# Mutations in a minibinder against a Tir chaperone (CesT) family protein

The target is a Tir chaperone protein (CesT) family protein from Succinivibrio.

Target sequence: MKSKEIIDKINELTGLELNLSNDGSVNFVYDERNVLLHFEEDLGICIIYVELTTLSPAAVSAVIPRLLEANFLFLQTNGGALSFQKDTRMVSLNFMVPCSEQTDSDGFIDILNRDLSTADEWTQKVKNMNDEIMSYRKKGTNQTNGISTGDTASQQQFSAYNFMNV

Starting binder sequence: MKKEESLIKNPETGLPMGAEVGSPPFVKYLKKRWERELERLLKVAEEEDKEKLRKRFEEAWDDPEKLHELLRLFRNRPSDEVIEYLLS

Structure prediction before any mutation:
Amino acid sequence: MKSKEIIDKINELTGLELNLSNDGSVNFVYDERNVLLHFEEDLGICIIYVELTTLSPAAVSAVIPRLLEANFLFLQTNGGALSFQKDTRMVSLNFMVPCSEQTDSDGFIDILNRDLSTADEWTQKVKNMNDEIMSYRKKGTNQTNGISTGDTASQQQFSAYNFMNV
Amino acid sequence: MKKEESLIKNPETGLPMGAEVGSPPFVKYLKKRWERELERLLKVAEEEDKEKLRKRFEEAWDDPEKLHELLRLFRNRPSDEVIEYLLS
């Protein structure tokens, strides 16, 4: 099985002792982040899921549109989809990678390495977005005395400001 | 030749990421990550909290198992939650 060959190669490269579960999945920790590999052999693909970080509750509404924009044509994510899980506020990257008996296993490892590097970059980008929004909310509260949550214009102005600054 | 450029290995130590927790190269990597995290937190922390944050970071400096545990916890949390945890 190609999936077993790939897992054996990952174990050789990393010194880990990964074993596929009965459903074709395995999870492990890479550079302190959770990674899940799920092999769909009938479809000839592997799903690579990488957790990035969580968002502050107050930053969620401002960050989500920027994540969606970043998914445009998958250019900034090297083919990955940025995703958000509401219950945990976790941002993650999900990659769908060809993985059939015709797949070159060294080529798969190259893609996995690129995807993990992309996840490192996006963790920092998402943390920066969150920090920027949280810092801006503090400044906006202090500097816009006539524009508050209680004012008629504050909600609309906040929304327009966020989108114009993306 | 280009096969040896795998990114599964730690780029600063050349070690696989899960292979030798506690080794000197891995500990050096954790300490570098720890300093980077402090720098990030200081950018957003209140001025009055910054010295206490520096103290908390110094307290963990010589405990590699604690550094690893805390860095894993902090990777998944936004800066304001990390600050709240450290100052509690």
């Amino acid at each position: 099985m190609k999936s077993k060959e790939i897992i054996d190669k990952i174990n050789e490269l990393t010194g880990l002792e990964l074993n596929l579960s009965n459903d074709g999945s395995v999870n492990f920790v890479y550079d302190e982040r959770n990674v899940l590999l799920h092999f769909e052999e009938d479809l000839g693909i592997c799903i690579i899921y990488v957790e990035l970080t969580t968002l502050s509750p107050a930053a969620v509404s401002a960050v989500i549109p920027r994540l969606l924009e970043a998914n445009f044509l998958f250019l900034q994510t090297n083919g990955g989809a940025l995703s958000f899980q509401k219950d945990t506020r976790m941002v993650s990257l999900n990659f769908m990678v060809p993985c059939s008996e015709q797949t070159d296993s060294d080529g798969f490892i190259d893609i996995l390495n690129r995807d993990l590097s992309t996840a490192d970059e996006w963790t920092q980008k998402v943390k920066n977005m969150n920090d920027e929004i949280m810092s801006y909310r503090k400044k906006g509260t202090n500097q816009t005395n006539g524009i508050s949550t209680g004012d008629t214009a504050s909600q609309q102005q906040f929304s327009a400001y966020n989108f114009m600054n993306v | 030749m280009k096969k040896e450029e795998s990114l599964i290995k730690n780029p600063e130590t050349g070690l696989p990421m899960g292979a030798e927790v506690g080794s000197p190269p891995f500990v050096k990597y954790l300490k570098k990550r720890w300093e980077r995290e402090l720098e990030r937190l200081l950018k957003v922390a209140e001025e009055e909290d910054k010295e206490k944050l520096r103290k908390r970071f110094e307290e963990a400096w010589d405990d590699p198992e604690k550094l690893h545990e805390l860095l894993r916890l902090f990777r998944n949390r936004p800066s304001d939650e990390v600050i709240e945890y450290l100052l509690s």

All structures and binding outcomes described here are computed, not measured.

## Design 1: Pro25 to Glu, Pro78 to Ser

Mutating binder Pro25 to Glu and Pro78 to Ser lowers predicted affinity. Helix 1 and a loop each lose a rigid proline, but neither this design nor the start docks reliably, so contacts offer no explanation.

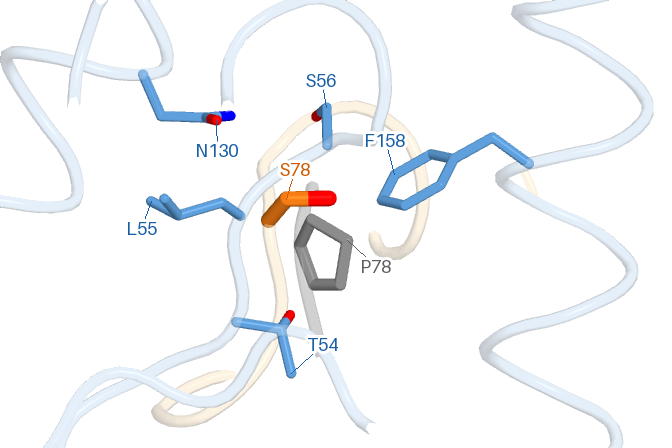
Pro78 to Ser, with the old side chain gray, the new one orange, and target residues including Thr54, Leu55 and Ser56 blue. These views use one predicted model apiece and draw its polar contacts as dashes; the description keeps to bonds found in a majority of the models.

## Design 2: Arg33 to Ser, Asp80 to Asn

The calculation disfavors Arg33 to Ser with Asp80 to Asn. The binder gives up a positive charge in helix 1 and a negative one in helix 4, and its placement remains uncertain.

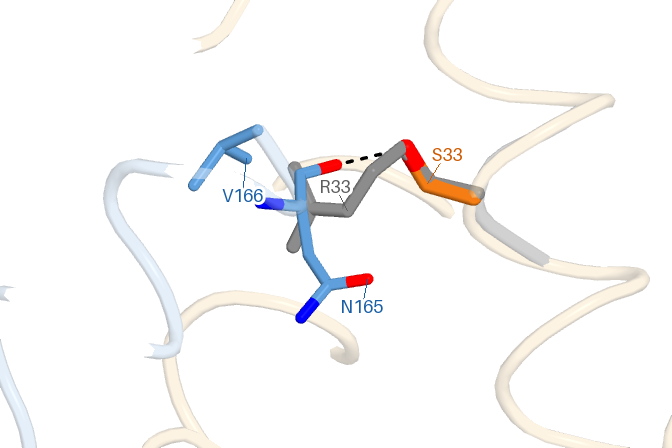
Arg33 to Ser with target Asn165 and Val166, the old binder overlaid on the new pose.

## Design 3: Arg33 to Tyr, Arg36 to Lys

With Arg33 to Tyr and Arg36 to Lys, predicted affinity is lower. Binder helix 1 trades two guanidinium groups for a phenol and an amine, with no dependable pose to show what they touch.

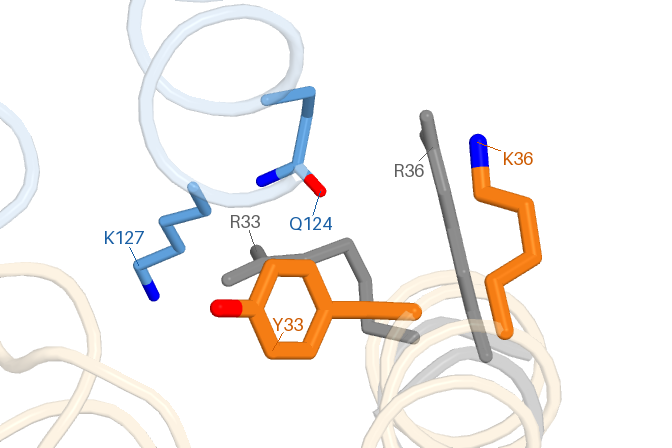
Arg33 to Tyr and Arg36 to Lys with target Gln124 and Lys127, the old binder overlaid on the new pose.

## Design 4: Pro78 to Leu, Glu81 to Gly

Pro78 to Leu and Glu81 to Gly are together disfavored by the calculation. Both could loosen the binder around the start of helix 4, though the docking is too uncertain to tell. The starting sequence remains the working design.

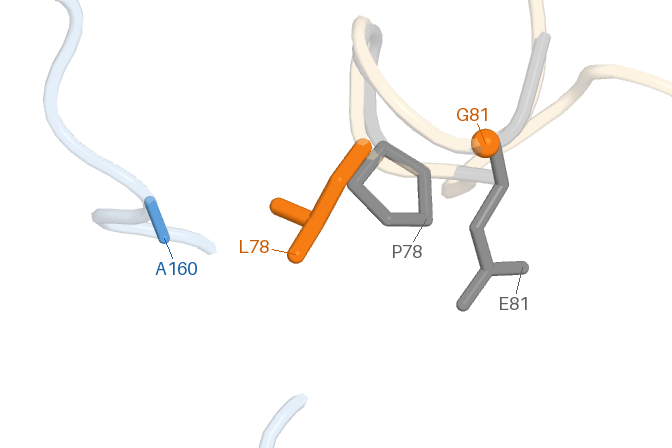
Pro78 to Leu and Glu81 to Gly with target Ala160, the old binder overlaid on the new pose.

## Design 5: Asp62 to Asn, His68 to Glu

Combining Asp62 to Asn with His68 to Glu gives higher predicted affinity. The binder now adopts a credible pose, yet neither Asn62, in a loop, nor Glu68, in helix 3, touches the target consistently, so their contacts do not explain the gain. Both mutations enter the working design.

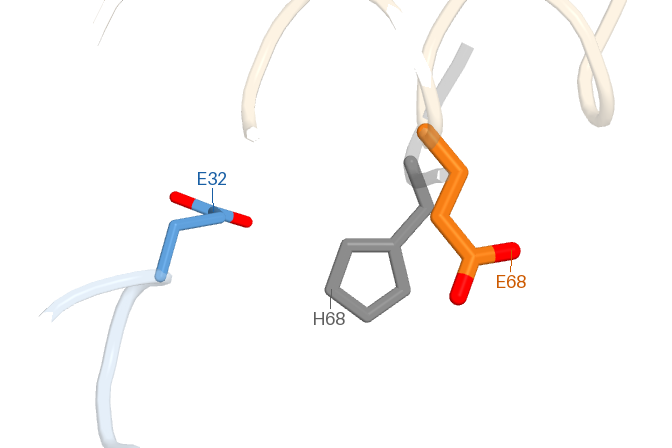
His68 to Glu, shown with target Glu32.

## Design 6: Glu35 to Gly, Arg40 to Glu

Glu35 to Gly and Arg40 to Glu, both in binder helix 1, lower predicted affinity, and the pose becomes uncertain. In the working design, Arg40 hydrogen-bonds to target Gln124 and Asn128, lies against Lys127 and forms a salt bridge with Asp131, which a glutamate would probably repel. Binder Glu35 has no lasting target contact, but glycine there could weaken the helix.

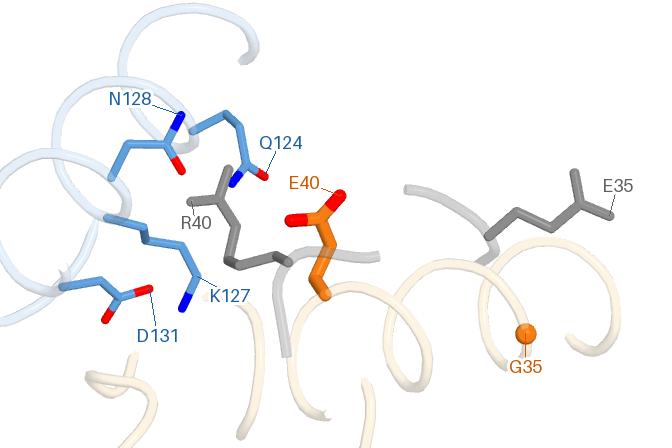
Arg40 to Glu and Glu35 to Gly, with target Gln124, Lys127, Asn128 and Asp131.

## Design 7: Arg33 to Leu, Leu71 to Met

After Arg33 to Leu and Leu71 to Met, predicted affinity is far lower and no reliable pose remains. Binder Arg33 pairs with target Asp31 and Glu32 through salt bridges that leucine cannot make. Binder Leu71, in helix 3, rests against the same Glu32, so either mutation could be responsible.

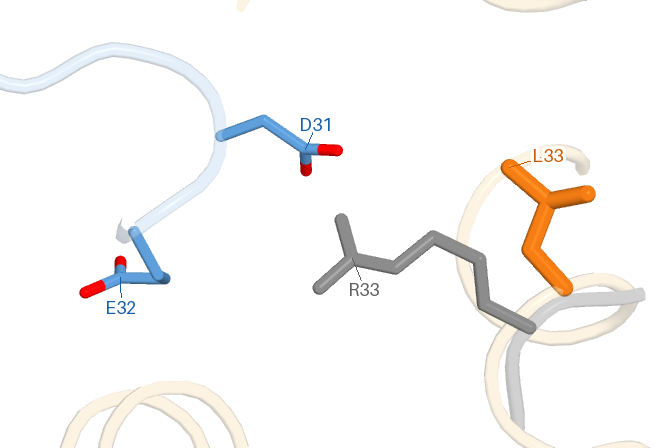
Arg33 to Leu, shown with target Asp31 and Glu32.

## Design 8: Arg40 to Leu, Arg75 to Trp

The pair Arg40 to Leu and Arg75 to Trp is strongly disfavored by the calculation, and docking becomes uncertain. In the working design, loop residue Arg75 forms a salt bridge with target Asp120 and a backbone hydrogen bond to Thr53, while lying against the target's Glu32 and like-charged Arg33. With binder Arg40 also replaced, target Asp120 and Asp131 each lose a positive partner, a plausible cause.

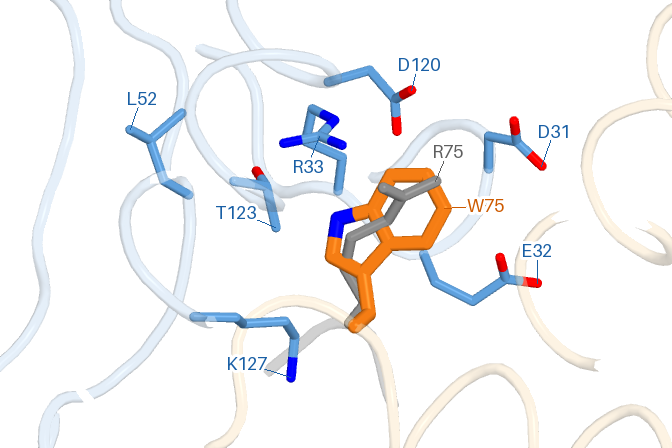
Arg75 to Trp overlaid on the earlier pose, with target residues including Glu32, Arg33 and Asp120.

## Design 9: Gly18 to Ala, Trp34 to Ala

With Gly18 to Ala and Trp34 to Ala, predicted affinity is far higher, and both join the working design. Local contacts do not account for this: before and after, binder position 18 in strand 2 only grazes target Thr14, and position 34 in helix 1 has no stable partner.

The pose shifts, however, bringing binder Glu5 against target Glu17 and Leu18. Binder Arg33 loses its salt bridge to target Asp31, Leu71 its contact with target Glu32, and Phe74 its backbone hydrogen bond to target Lys127.

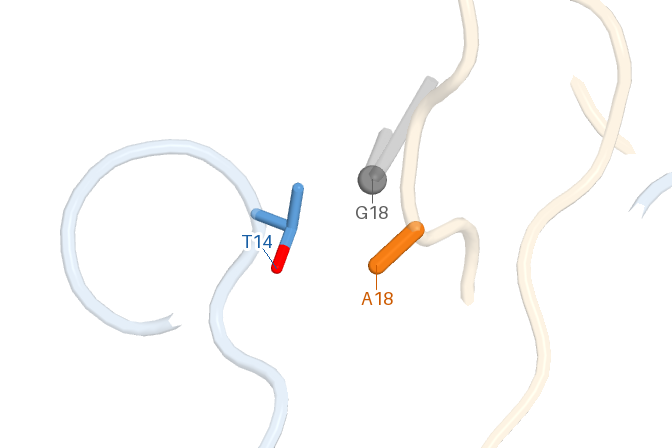
Gly18 to Ala, shown with target Thr14.

## Design 10: Val44 to Arg, Ser79 to Tyr

Val44 to Arg with Ser79 to Tyr gives much lower predicted affinity. Both original residues meet target Asp131, Val44 by packing from helix 1 and Ser79 by a hydrogen bond from helix 4. The arginine adds a salt bridge there, while the tyrosine lies against target Lys127 and Asp131 and hydrogen-bonds to Gln124. The binder shifts and its Glu5 leaves target Glu17 and Leu18, suggesting that the added bulk fits poorly.

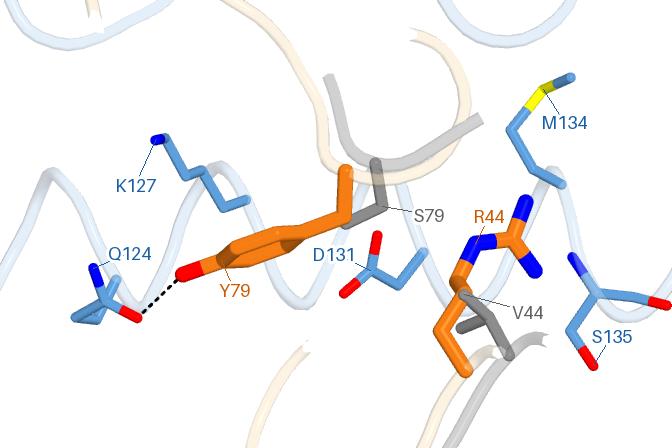
Val44 to Arg and Ser79 to Tyr, with target residues including Gln124, Lys127 and Asp131.

## Design 11: Glu4 to Leu, Ser6 to Tyr

The calculation disfavors Glu4 to Leu with Ser6 to Tyr. Both original residues touch target Val29. The leucine only brushes target Leu16, while the tyrosine, in strand 1, keeps its contact and adds packing and a hydrogen bond with target Glu32. Binder Glu5 meanwhile loses target Glu17, leaving no clear single cause.

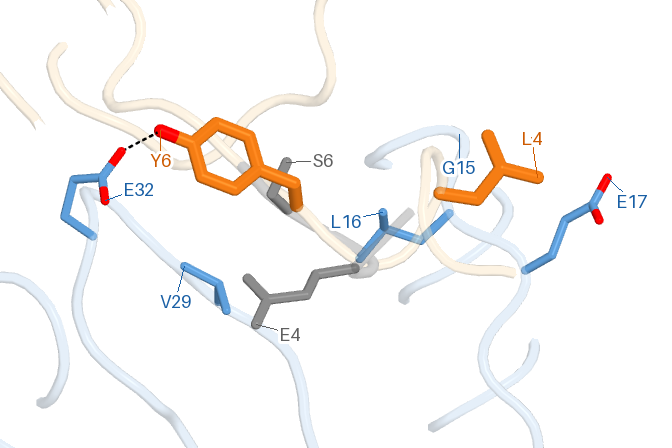
Ser6 to Tyr and Glu4 to Leu, with target residues including Leu16, Val29 and Glu32.

## Design 12: Glu5 to Ser, Pro16 to Met

Changing Glu5 to Ser and Pro16 to Met lowers predicted affinity. Binder Glu5 lies along target Leu16, Glu17 and Leu18 and pairs backbones with Val29; serine retains none of this, and binder Leu7 also loses its backbone bond to Val29. In strand 2, methionine keeps proline's contact with target Tyr30 and adds Leu112, Leu116 and a backbone hydrogen bond to Asn113, apparently without compensating.

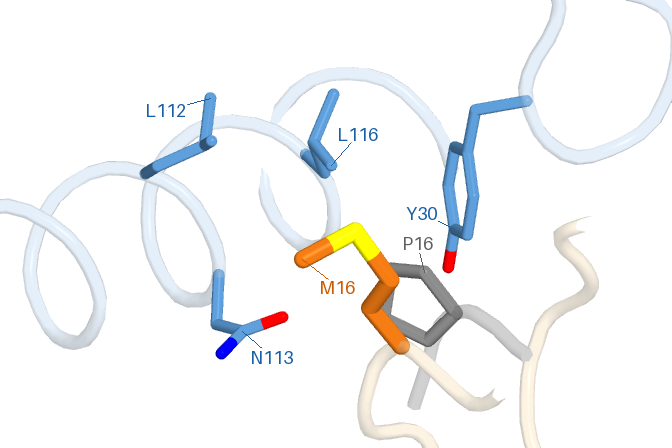
Pro16 to Met, with target Tyr30, Leu112, Asn113 and Leu116.

## Design 13: Pro16 to Met, Glu46 to Met

Pro16 to Met, now paired with Glu46 to Met, is disfavored by the calculation. Binder Met16 simply touches target Tyr30, as proline does. Loop position 46 loses its salt bridge to target Lys138, a likely cost, and binder Glu5 separates from target Glu17 and Leu18.

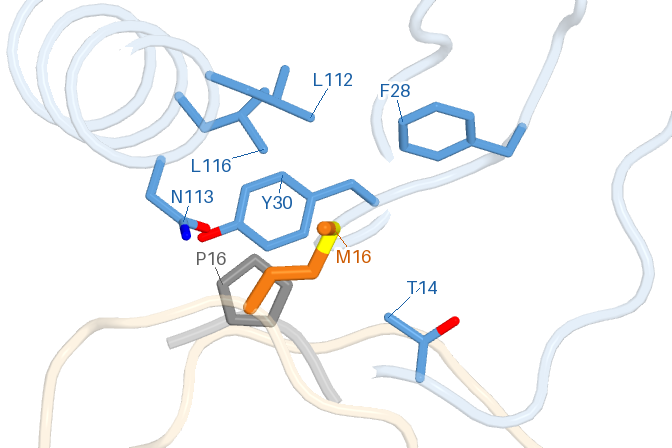
Pro16 to Met, with target residues including Phe28, Tyr30 and Leu116.

## Design 14: Glu4 to Val, Glu5 to Val

Glu4 to Val with Glu5 to Val is favored by the calculation, and both pass into the working design. Binder Val4 has no regular partner, Val5 only skims target Thr14, Gly15 and Leu16, and backbone pairing with target Val29 is lost. Elsewhere, binder Leu7, Pro16 and Ala18 gain packing against target Tyr30, Leu116 and Thr14, respectively. This packing may help, as may removing a negative charge beside target Glu17.

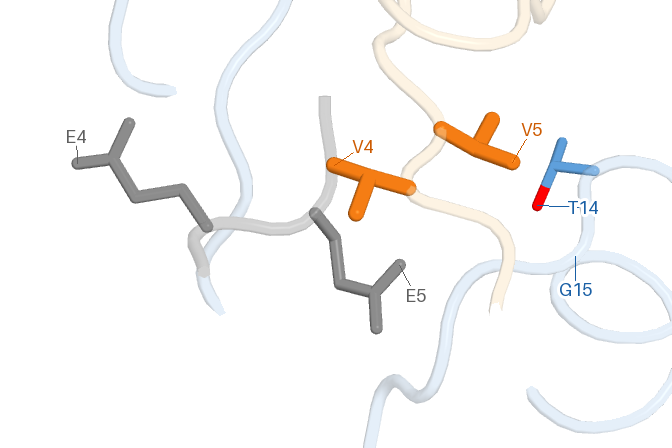
Glu5 to Val and Glu4 to Val with target Thr14 and Gly15, the old binder overlaid on the new pose.

## Design 15: Arg36 to Lys, Asp80 to Glu

Arg36 to Lys and Asp80 to Glu, both charge-preserving, give lower predicted affinity. The lysine sits more firmly against target Gln124 than arginine does, and the glutamate keeps the hydrogen bond to target Ser56. Neighboring binder Glu81 loses its salt bridge with target Arg89, which may explain the decline.

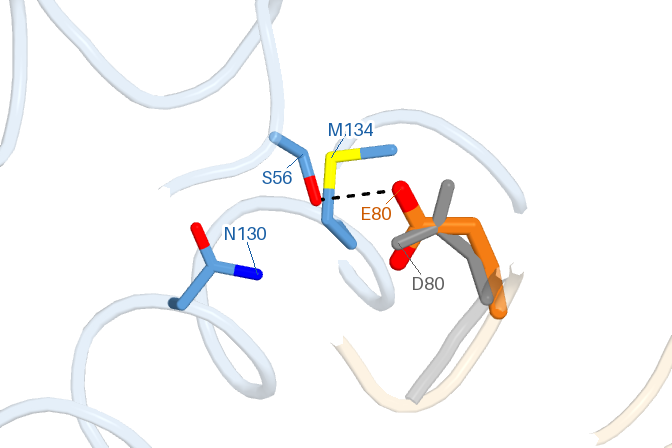
Asp80 to Glu, with target Ser56, Asn130 and Met134.

## Design 16: Pro25 to Glu, Arg40 to Asn

With Pro25 to Glu and Arg40 to Asn, predicted affinity is lower. Binder position 25 makes no persistent contact either way. The short, neutral asparagine keeps only the hydrogen bond to target Gln124, giving up Lys127, Asn128 and the Asp131 salt bridge, which is probably the main cost. Binder Glu46 also loses its bridge to target Lys138.

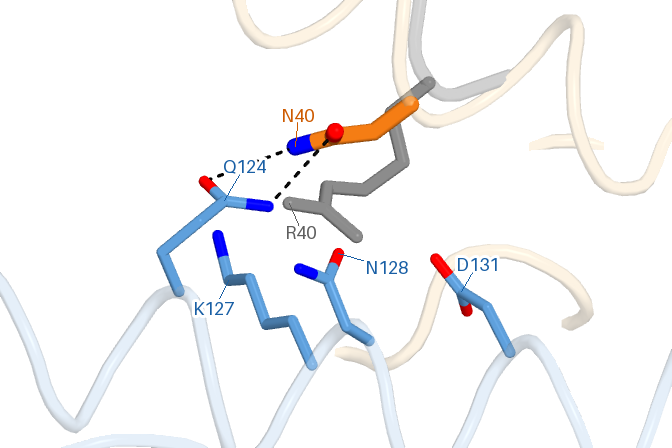
Arg40 to Asn, with target Gln124, Lys127, Asn128 and Asp131.

## Design 17: Leu7 to Phe, Arg33 to Met

The calculation disfavors Leu7 to Phe with Arg33 to Met. In strand 1, phenylalanine retains leucine's contacts with target Thr14, Leu16, Phe28, Tyr30 and Asp31 and adds Val29, but binder Pro16 parts from target Leu116, perhaps displaced by the ring. The methionine gives up arginine's packing against target Glu32 and scarcely reaches Asp31, so it may also contribute.

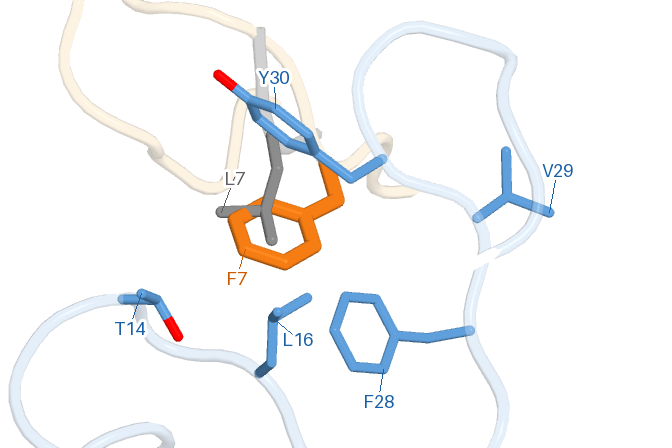
Leu7 to Phe, with target Thr14, Leu16, Phe28, Val29 and Tyr30.

## Design 18: Ile8 to Thr, Lys9 to Ala

Ile8 to Thr and Lys9 to Ala make predicted affinity far lower. The original strand 1 residues lightly touch target Tyr30 and Asp31, with the lysine also near Asp120; their replacements graze only Tyr30. The pose shifts and binder Leu7 loses its backbone pairing with target Asp31, suggesting that one or both help position the strand.

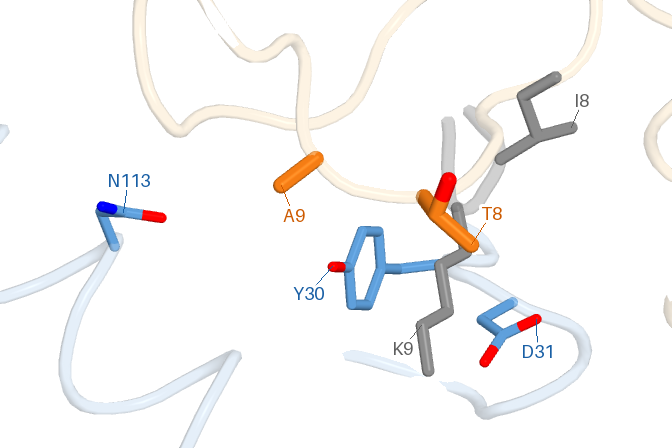
Lys9 to Ala and Ile8 to Thr with target Tyr30, Asp31 and Asn113, the old binder overlaid on the new pose.

## The final design

Design 14 is the best overall, with far higher predicted affinity than the start and a confidently modelled interface. It carries Glu4 to Val, Glu5 to Val, Gly18 to Ala, Trp34 to Ala, Asp62 to Asn and His68 to Glu.

Final sequence: MKKVVSLIKNPETGLPMAAEVGSPPFVKYLKKRAERELERLLKVAEEEDKEKLRKRFEEAWNDPEKLEELLRLFRNRPSDEVIEYLLS

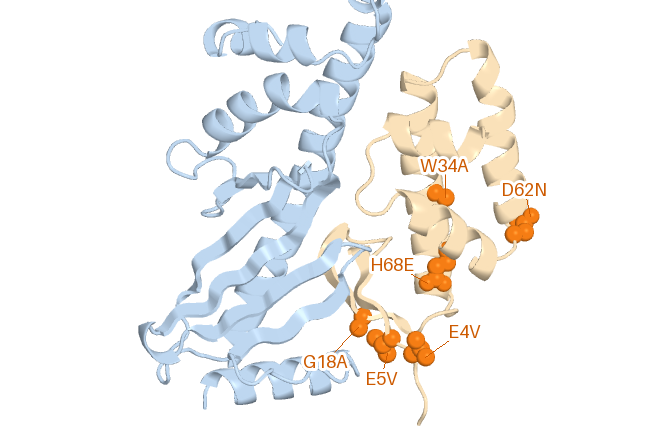
The final complex, target pale blue and binder pale orange, with side chains that differ from the start as orange spheres.

## What the predictions favor

On the binder's strands, the predictions favor modest nonpolar side chains. Leu7 nestles among target Thr14, Leu16, Phe28 and Tyr30 and pairs backbones with Asp31. Binder Pro16 covers target Tyr30, Asn113 and Leu116, and binder Ala18 meets target Thr14.

Elsewhere they favor mostly complementary charges and hydrogen bonds. The binder surrounds target Asp131 with a long, positive Arg40 and compact Val44 and Ser79. Its Arg33 and Arg75 meet target Glu32, while its Glu37, Glu46 and Glu81 pair with target Lys127, Lys138 and Arg89, respectively. Its Tyr29 hydrogen-bonds to target Asp31, and its Asp80 to target Ser56.

Because every mutation is tested in a pair, individual effects remain inferences. The calculations argue against replacing binder Arg33, Arg40 or Arg75, neutralizing Glu46, trimming Ile8 and Lys9, or enlarging positions 7, 16, 44 and 79, even when the larger side chain adds contacts.